Interviewer: Which surface does this nanobody cover on its target, an HPr family phosphocarrier protein from Bacillaceae?

The target sequence is: MIIPFQFKEKDDVVKLNKIATNYSFDIWIHNDDQMVDAKTILALYTLPFNKELKLVFDNDVNSRLLVEEMRLFVKRRK

The starting nanobody is: EVQVVESGGGLVQPGGSLRLSCAASGFSSSSRIIIFGWYRQAPGNQHERVAIIDLYGSTDYPDSVKGRFTISRDNAKNTGYLQMNSLKSEDTAVYYCATFIRYSGAYGTMYWGQGTQVTVSS

Predicted complex (target, then binder):
Amino acid sequence: MIIPFQFKEKDDVVKLNKIATNYSFDIWIHNDDQMVDAKTILALYTLPFNKELKLVFDNDVNSRLLVEEMRLFVKRRK
Amino acid sequence: EVQVVESGGGLVQPGGSLRLSCAASGFSSSSRIIIFGWYRQAPGNQHERVAIIDLYGSTDYPDSVKGRFTISRDNAKNTGYLQMNSLKSEDTAVYYCATFIRYSGAYGTMYWGQGTQVTVSS
């Protein structure tokens, strides 16, 4: 599953990290130059703001709530 | 040493098709390629993403190639593919395969191939 999103402000990093840490499966963020673990907050601060990022994870029954949380996250940051 | 090798480039007429291959090797048996990506660069331009595919089969394409290009992967062979159909002169570029592999810690490592030339000309 690939979901586009952006960090618009500093609090977005913490919010995304908190979402990601609720899940046991691997969650990656990719931006064509980097790939980082969404569960490691210090690594997330190396990612650019106001540029498209992609959330990458396995889309199965275990990720259903994550998909919905990301839809709300992206909608609020429009 | 990690090696990424592209093949399948060449000269083709507008409307034609090519299939690019990307073979990756030299990483540990416990490592997995999380993302295969195809990028292209024409002279004087920046790299442009043309396709990515994750380990789970999900893909992403820019509008410029959507519906014409198809990325796929064979995880057993550590090989990625780019099927390019309905080729246009503006698709002329050097095409690079990139692999994103978790090496250690919180970061993946990106490995590029040497590139393969695709020329679309009548």

Designer: It covers several strands, their neighbouring loops and a little of a helix. With each chain numbered sequentially, not by an antibody scheme, CDR1 and CDR3 lie over the target's Trp28, His30 and Met35, while CDR2 meets its Met1, Ile2 and the stretch from Lys54 to Asp58. Framework residues reach the target's Asp32. All structures and outcomes here come from comparing computed models, not from measurement.

Interviewer: Is F100W tolerated without loss of predicted affinity?

Designer: Yes, and predicted affinity even improves greatly, making this variant the current lead. In CDR3, Phe100 rests against the target's His30, Asp32 and Met35, and tryptophan keeps the same partners. Its larger ring probably fills the space between them more completely.

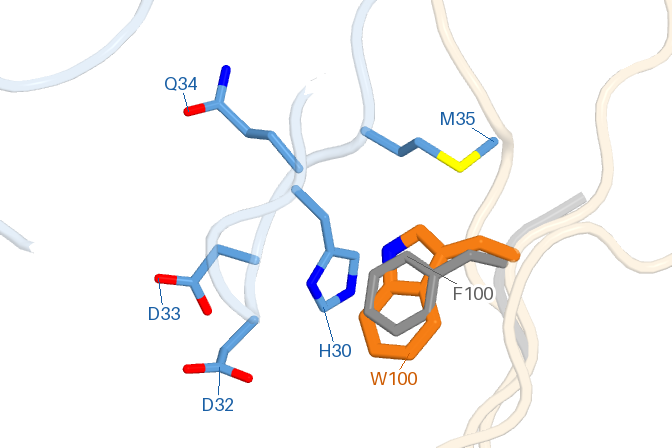
F100W beside target His30, Asp32 and Met35, with the old side chain gray, the new one orange and target residues blue. Here and below, any dashes link polar atoms that lie close in one sampled model; the text counts only contacts that most of the models share.

Interviewer: After Y56G+A106M+M110V, does predicted binding go down?

Designer: Yes, sharply, so the current lead stays. Binder Tyr56 lies against target Phe57 and Asp58, Ala106 meets target Asp37 and Thr40, and Met110 grazes target Asp32 and Asp33. The variant has no reliable modelled placement, and I cannot single out a mutation as the cause.

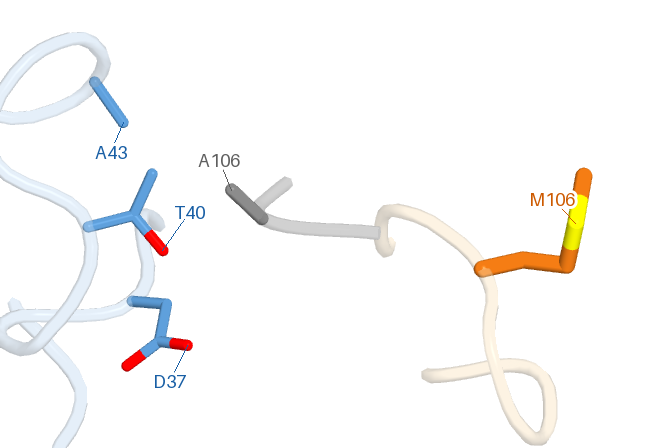
A106M near target Asp37, Thr40 and Ala43, with the variant laid onto the earlier pose.

Interviewer: Does W100N disrupt the binder's association with the target?

Designer: Yes, predicted association is severely disrupted, and Trp100 is retained. No dependable pose emerges, but asparagine is presumably too small and polar to replace a broad ring against the target's His30, Asp32 and Met35.

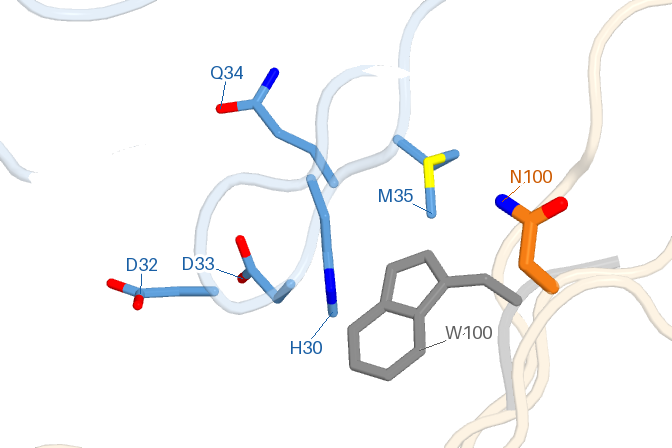
W100N with target residues His30 and Asp32 through Met35.

Interviewer: Is the effect of S58L on affinity positive, negative or null?

Designer: Strongly negative in the prediction, so serine stays. Ser58 in CDR2 hydrogen-bonds to the backbone of target Met1 and nestles against that residue and Ile2. Leucine lacks the hydroxyl and may crowd this end of the target chain, though its position cannot be modelled with confidence.

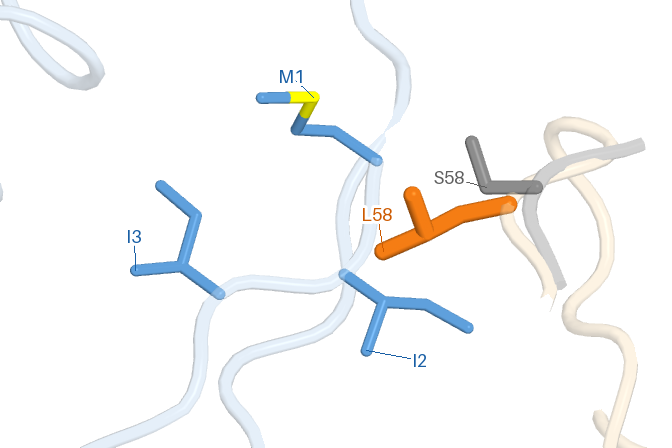
S58L overlaid on the earlier pose beside target Met1, Ile2 and Ile3.

Interviewer: Would I34Y+D54F+A106I be a stronger or a weaker candidate for binding?

Designer: Much weaker, by prediction, and it is set aside. In the current lead, Ile34 touches target Trp28 and Met35, Asp54 hydrogen-bonds to target Met1, and Ala106 pairs with the backbone of target Asp37. Every replacement is bulkier, so crowding is plausible, but there is no trustworthy pose to show where.

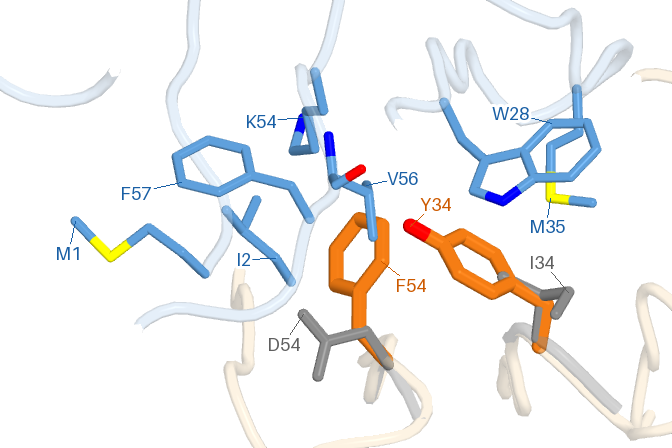
D54F and I34Y overlaid on the earlier pose near target Met1, Ile2, Trp28 and Met35.

Interviewer: Is D54F alone tolerated without loss of affinity?

Designer: No, predicted affinity falls steeply, and aspartate is kept. Asp54 in CDR2 hydrogen-bonds to the backbone of target Met1 while fitting against Ile2 and Val56. Phenylalanine cannot make that bond and may not fit. Its pose is uncertain, but this mutation could by itself account for the preceding variant's loss.

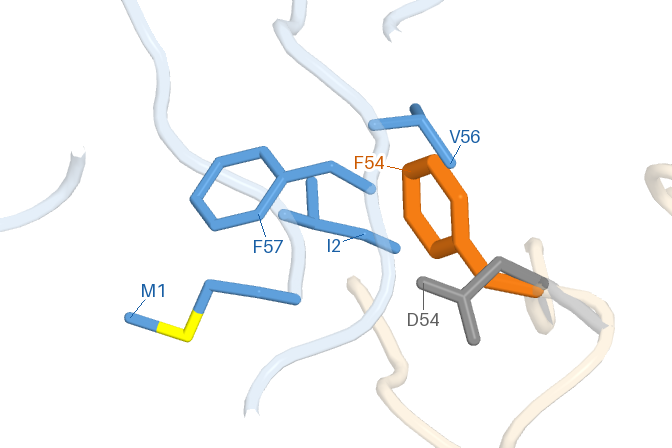
D54F overlaid on the earlier pose beside target Met1, Ile2, Val56 and Phe57.

Interviewer: With M110R, does binding to the target go down?

Designer: No, predicted binding goes up instead, and this becomes the current lead. Met110 in CDR3 only brushes the target's Asp32 and Asp33. Arginine forms a salt bridge with Asp33 and a hydrogen bond to the backbone of Asp32. A long, positive side chain appears to suit this acidic loop.

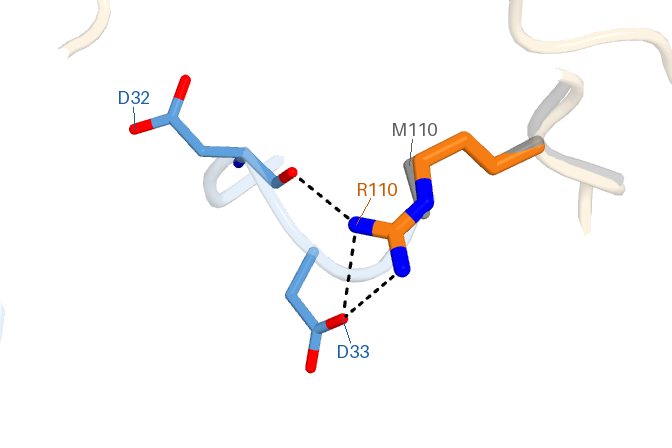
M110R beside target Asp32 and Asp33.

Interviewer: Does I34L disrupt association?

Designer: No, predicted association is essentially unaffected, and the current lead is unchanged. Either side chain at this CDR1 position covers target Trp28 and Met35. Binder Trp100 gains contact with target Asp33, including a hydrogen bond to its backbone, while binder Ile52 loses target His30. Those shifts may offset each other.

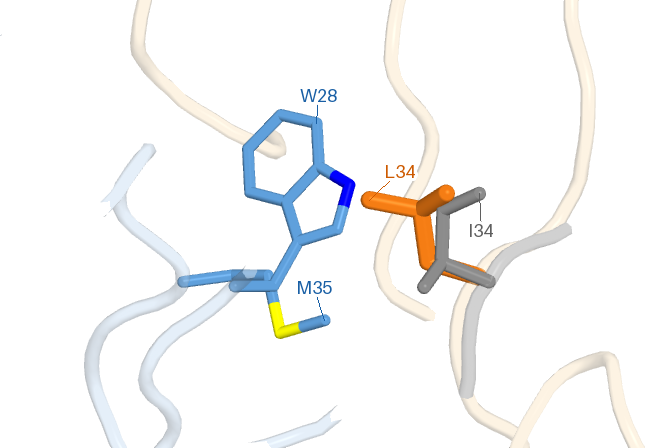
I34L beside target Trp28 and Met35.

Interviewer: Is the effect of D54G positive, negative or null?

Designer: Negative for predicted affinity, so Asp54 remains. Glycine gives up the hydrogen bond to target Met1 and the contact with Ile2, and scarcely reaches Val56. Binder Tyr56 also loses target Phe57. Together with D54F, this suggests that the site favors both aspartate's size and its ability to accept a hydrogen bond.

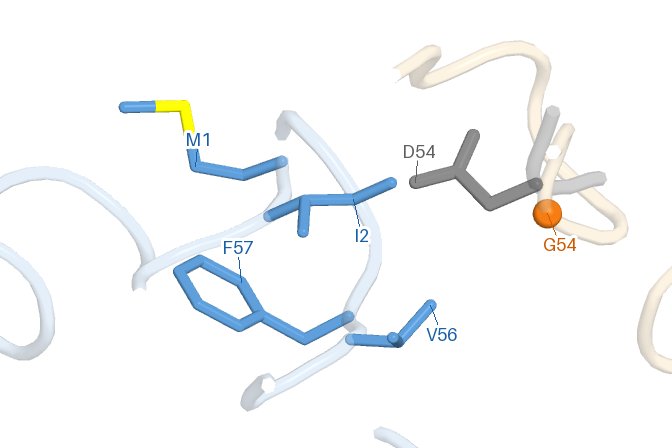
D54G with target Met1, Ile2, Val56 and Phe57.

Interviewer: Would I34M+I52S+G108V make a stronger or a weaker candidate?

Designer: A far weaker one, as computed, and it is not carried forward. Binder Ile34 covers target Trp28 and Met35, Ile52 meets target Ile2, His30 and Lys54, and Gly108 pairs backbone to backbone with target Met35. Serine might leave a gap, and valine might obstruct the pairing, but the variant has no convincing pose and the effects cannot be separated.

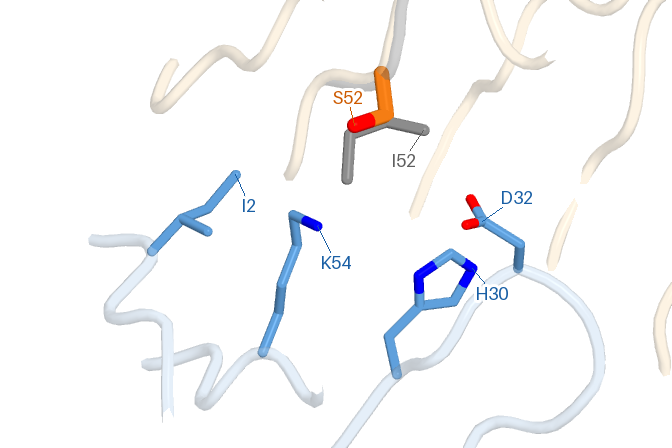
I52S overlaid on the earlier pose near target Ile2, His30, Asp32 and Lys54.

Interviewer: Is Y103L tolerated?

Designer: Yes, with predicted affinity about unchanged, so the current lead stands. Neither residue at this CDR3 position makes lasting contact with the target, which probably explains the indifference. Binder Trp100 gains a hydrogen bond to the backbone of target Asp33, without evident benefit.

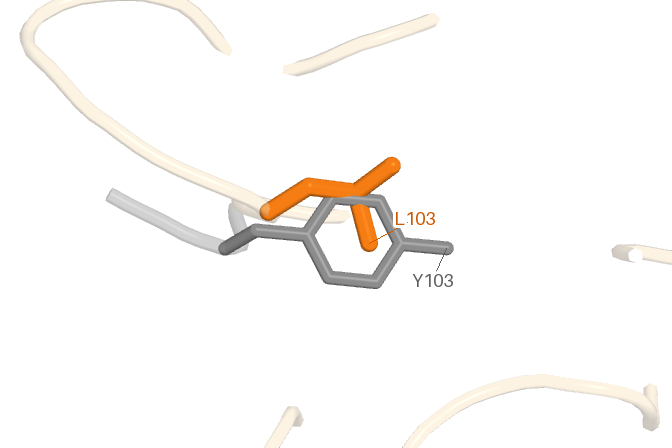
Y103L, with no target residue close enough to be drawn.

Interviewer: After I34L+W100F+Y107F, does binding go down?

Designer: Yes, predicted binding drops, and the variant is left behind. Leu34 keeps isoleucine's partners, and Phe107 adds target Thr46 to Val36 and Ala43. Phe100 retains target His30 and Met35 but trades Asp32 for Asp33 and Gln34. Elsewhere, binder Ile52 loses target His30, and Arg102 loses its salt bridge to target Asp26. Reversing the favorable F100W is the likeliest cause, though this variant does not isolate it.

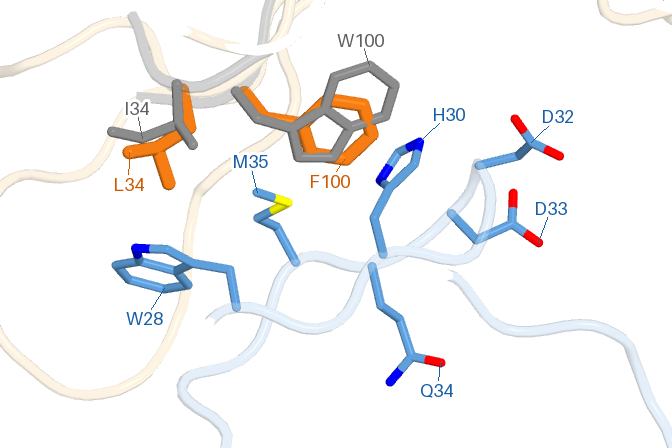
W100F and I34L with target Trp28, His30 and Asp32 through Met35.

Interviewer: Does W100D disrupt association with the target?

Designer: Yes, severely in the prediction, so tryptophan stays. Aspartate hydrogen-bonds to target His30 and still touches Met35, but no longer Asp32. Framework Tyr39 loses its hydrogen bond to that aspartate, and Arg49 its close fit against it. Binder Ile35 shifts from target Met35 to Val56, and Arg110 gains hydrogen bonds to target His30 and Asn31. These apparently cannot make up for removing the ring and placing a negative charge beside an acidic loop.

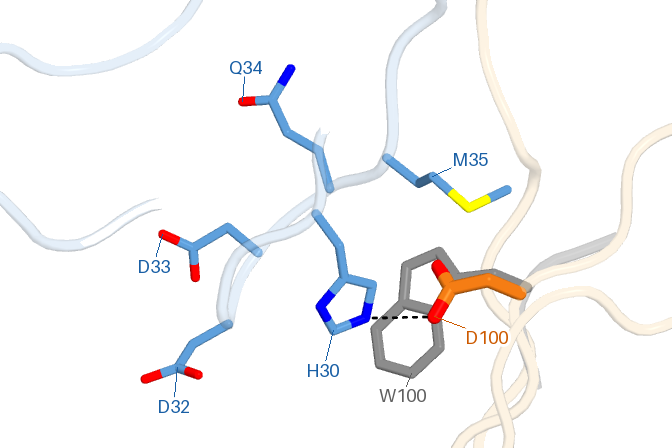
W100D with target His30, Asp32, Asp33 and Met35.

Interviewer: Is the effect of I34L+G105P+A106V positive, negative or null?

Designer: Positive for predicted affinity, and all three enter the current lead. Leu34 still covers target Trp28 and Met35. Pro105 lightly touches target Trp28 and Asp37, where glycine has no steady contact, and Val106 keeps alanine's backbone bond to target Asp37 and contact with Thr40. Binder Trp100 and Arg110 settle against target Asp33, while Ile52 loses target His30. Proline may stiffen CDR3, but no mutation can take the credit alone, and I34L by itself is neutral.

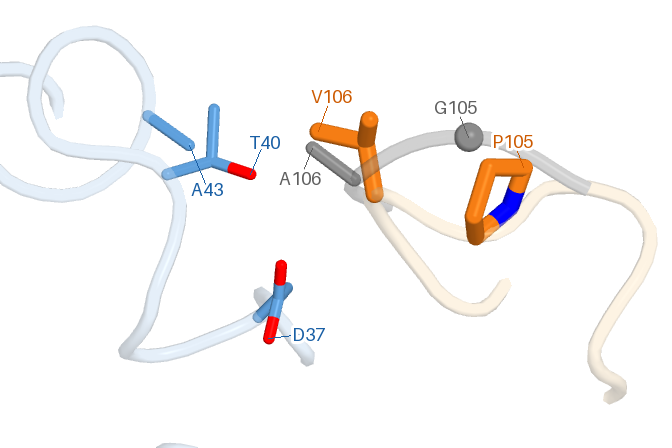
A106V and G105P near target Asp37, Thr40 and Ala43.

Interviewer: Would Y107F be a stronger or a weaker candidate?

Designer: Neither; it is predicted to be about equivalent, and tyrosine stays. In the current lead, Tyr107 of CDR3 only skims target Trp28, Met35 and Val36. Phenylalanine sits more firmly against target Val36 and Ala43, yet that closer contact brings no clear advantage.

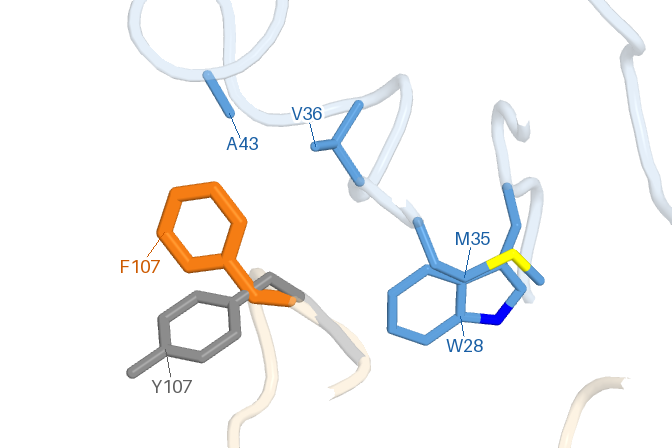
Y107F with target Trp28, Met35, Val36 and Ala43.

Interviewer: Can the binder tolerate Y107H without losing affinity?

Designer: Yes, predicted affinity is much the same, and the current lead holds. Histidine grazes the same target residues as tyrosine, plus Ala43. The position seems to accept rings of quite different polarity.

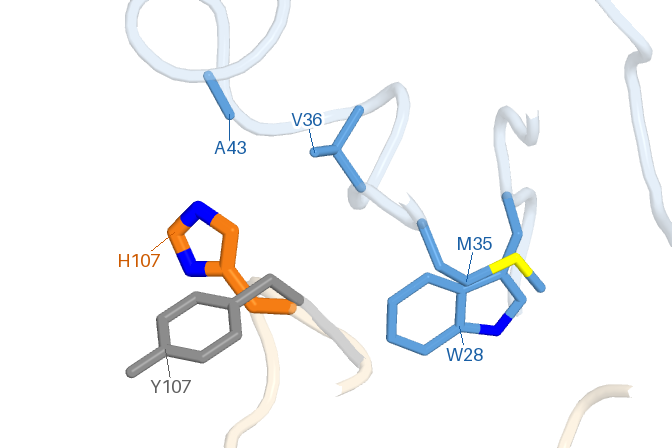
Y107H with target Trp28, Met35, Val36 and Ala43.

Interviewer: Does binding go down after V106S?

Designer: No, predicted binding stays about level, and valine is retained. Serine preserves the backbone bond to target Asp37 and the contact with Thr40, to which it adds a hydrogen bond. This suggests that the backbone pairing matters more than the choice between these small side chains.

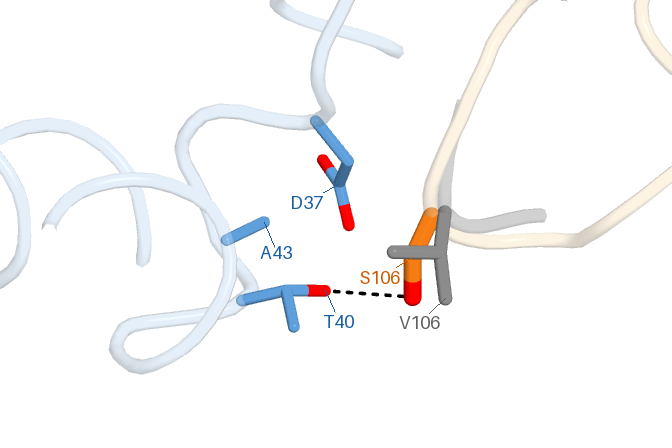
V106S near target Asp37, Thr40 and Ala43.

Interviewer: Which design comes out best overall?

Designer: The one carrying I34L+W100's parent mutation F100W, together with G105P+A106V+M110R, which is predicted to bind far better than the start.

Its sequence is: EVQVVESGGGLVQPGGSLRLSCAASGFSSSSRILIFGWYRQAPGNQHERVAIIDLYGSTDYPDSVKGRFTISRDNAKNTGYLQMNSLKSEDTAVYYCATWIRYSPVYGTRYWGQGTQVTVSS

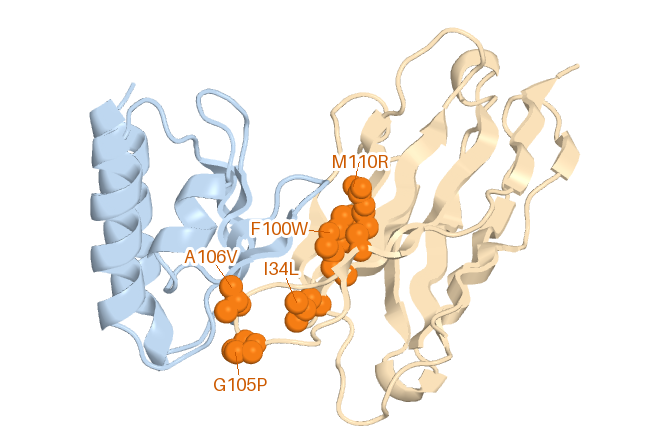
The whole final complex, with the target pale blue, the binder pale orange and side chains that differ from the start as orange spheres.

Interviewer: What does this target want from a binder?

Designer: The predictions favor a large aromatic at binder position 100, with tryptophan the best tried, over target His30 and Met35. They also favor arginine at 110 facing the target's acidic Asp32 and Asp33, a loop that framework Tyr39 and Arg49 also engage. CDR3 pairs its backbone with target Asp37 and Met35 through positions 106 and 108, while Arg102 meets target Asp26 and Trp28. Leu34, Pro105 and Val106 are favored as a group, although serine serves about equally at 106.

In CDR2, they favor compact hydrogen-bonding residues, Asp54 and Ser58, at the backbone of target Met1. Binder Ile52, Tyr56 and Asp60 supply the surrounding contacts, though none is varied alone. Positions 103 and 107 look permissive for the replacements tried. The predictions argue against bulky hydrophobic residues at 54 or 58, removing the side chain at 54, and small polar or acidic residues at 100.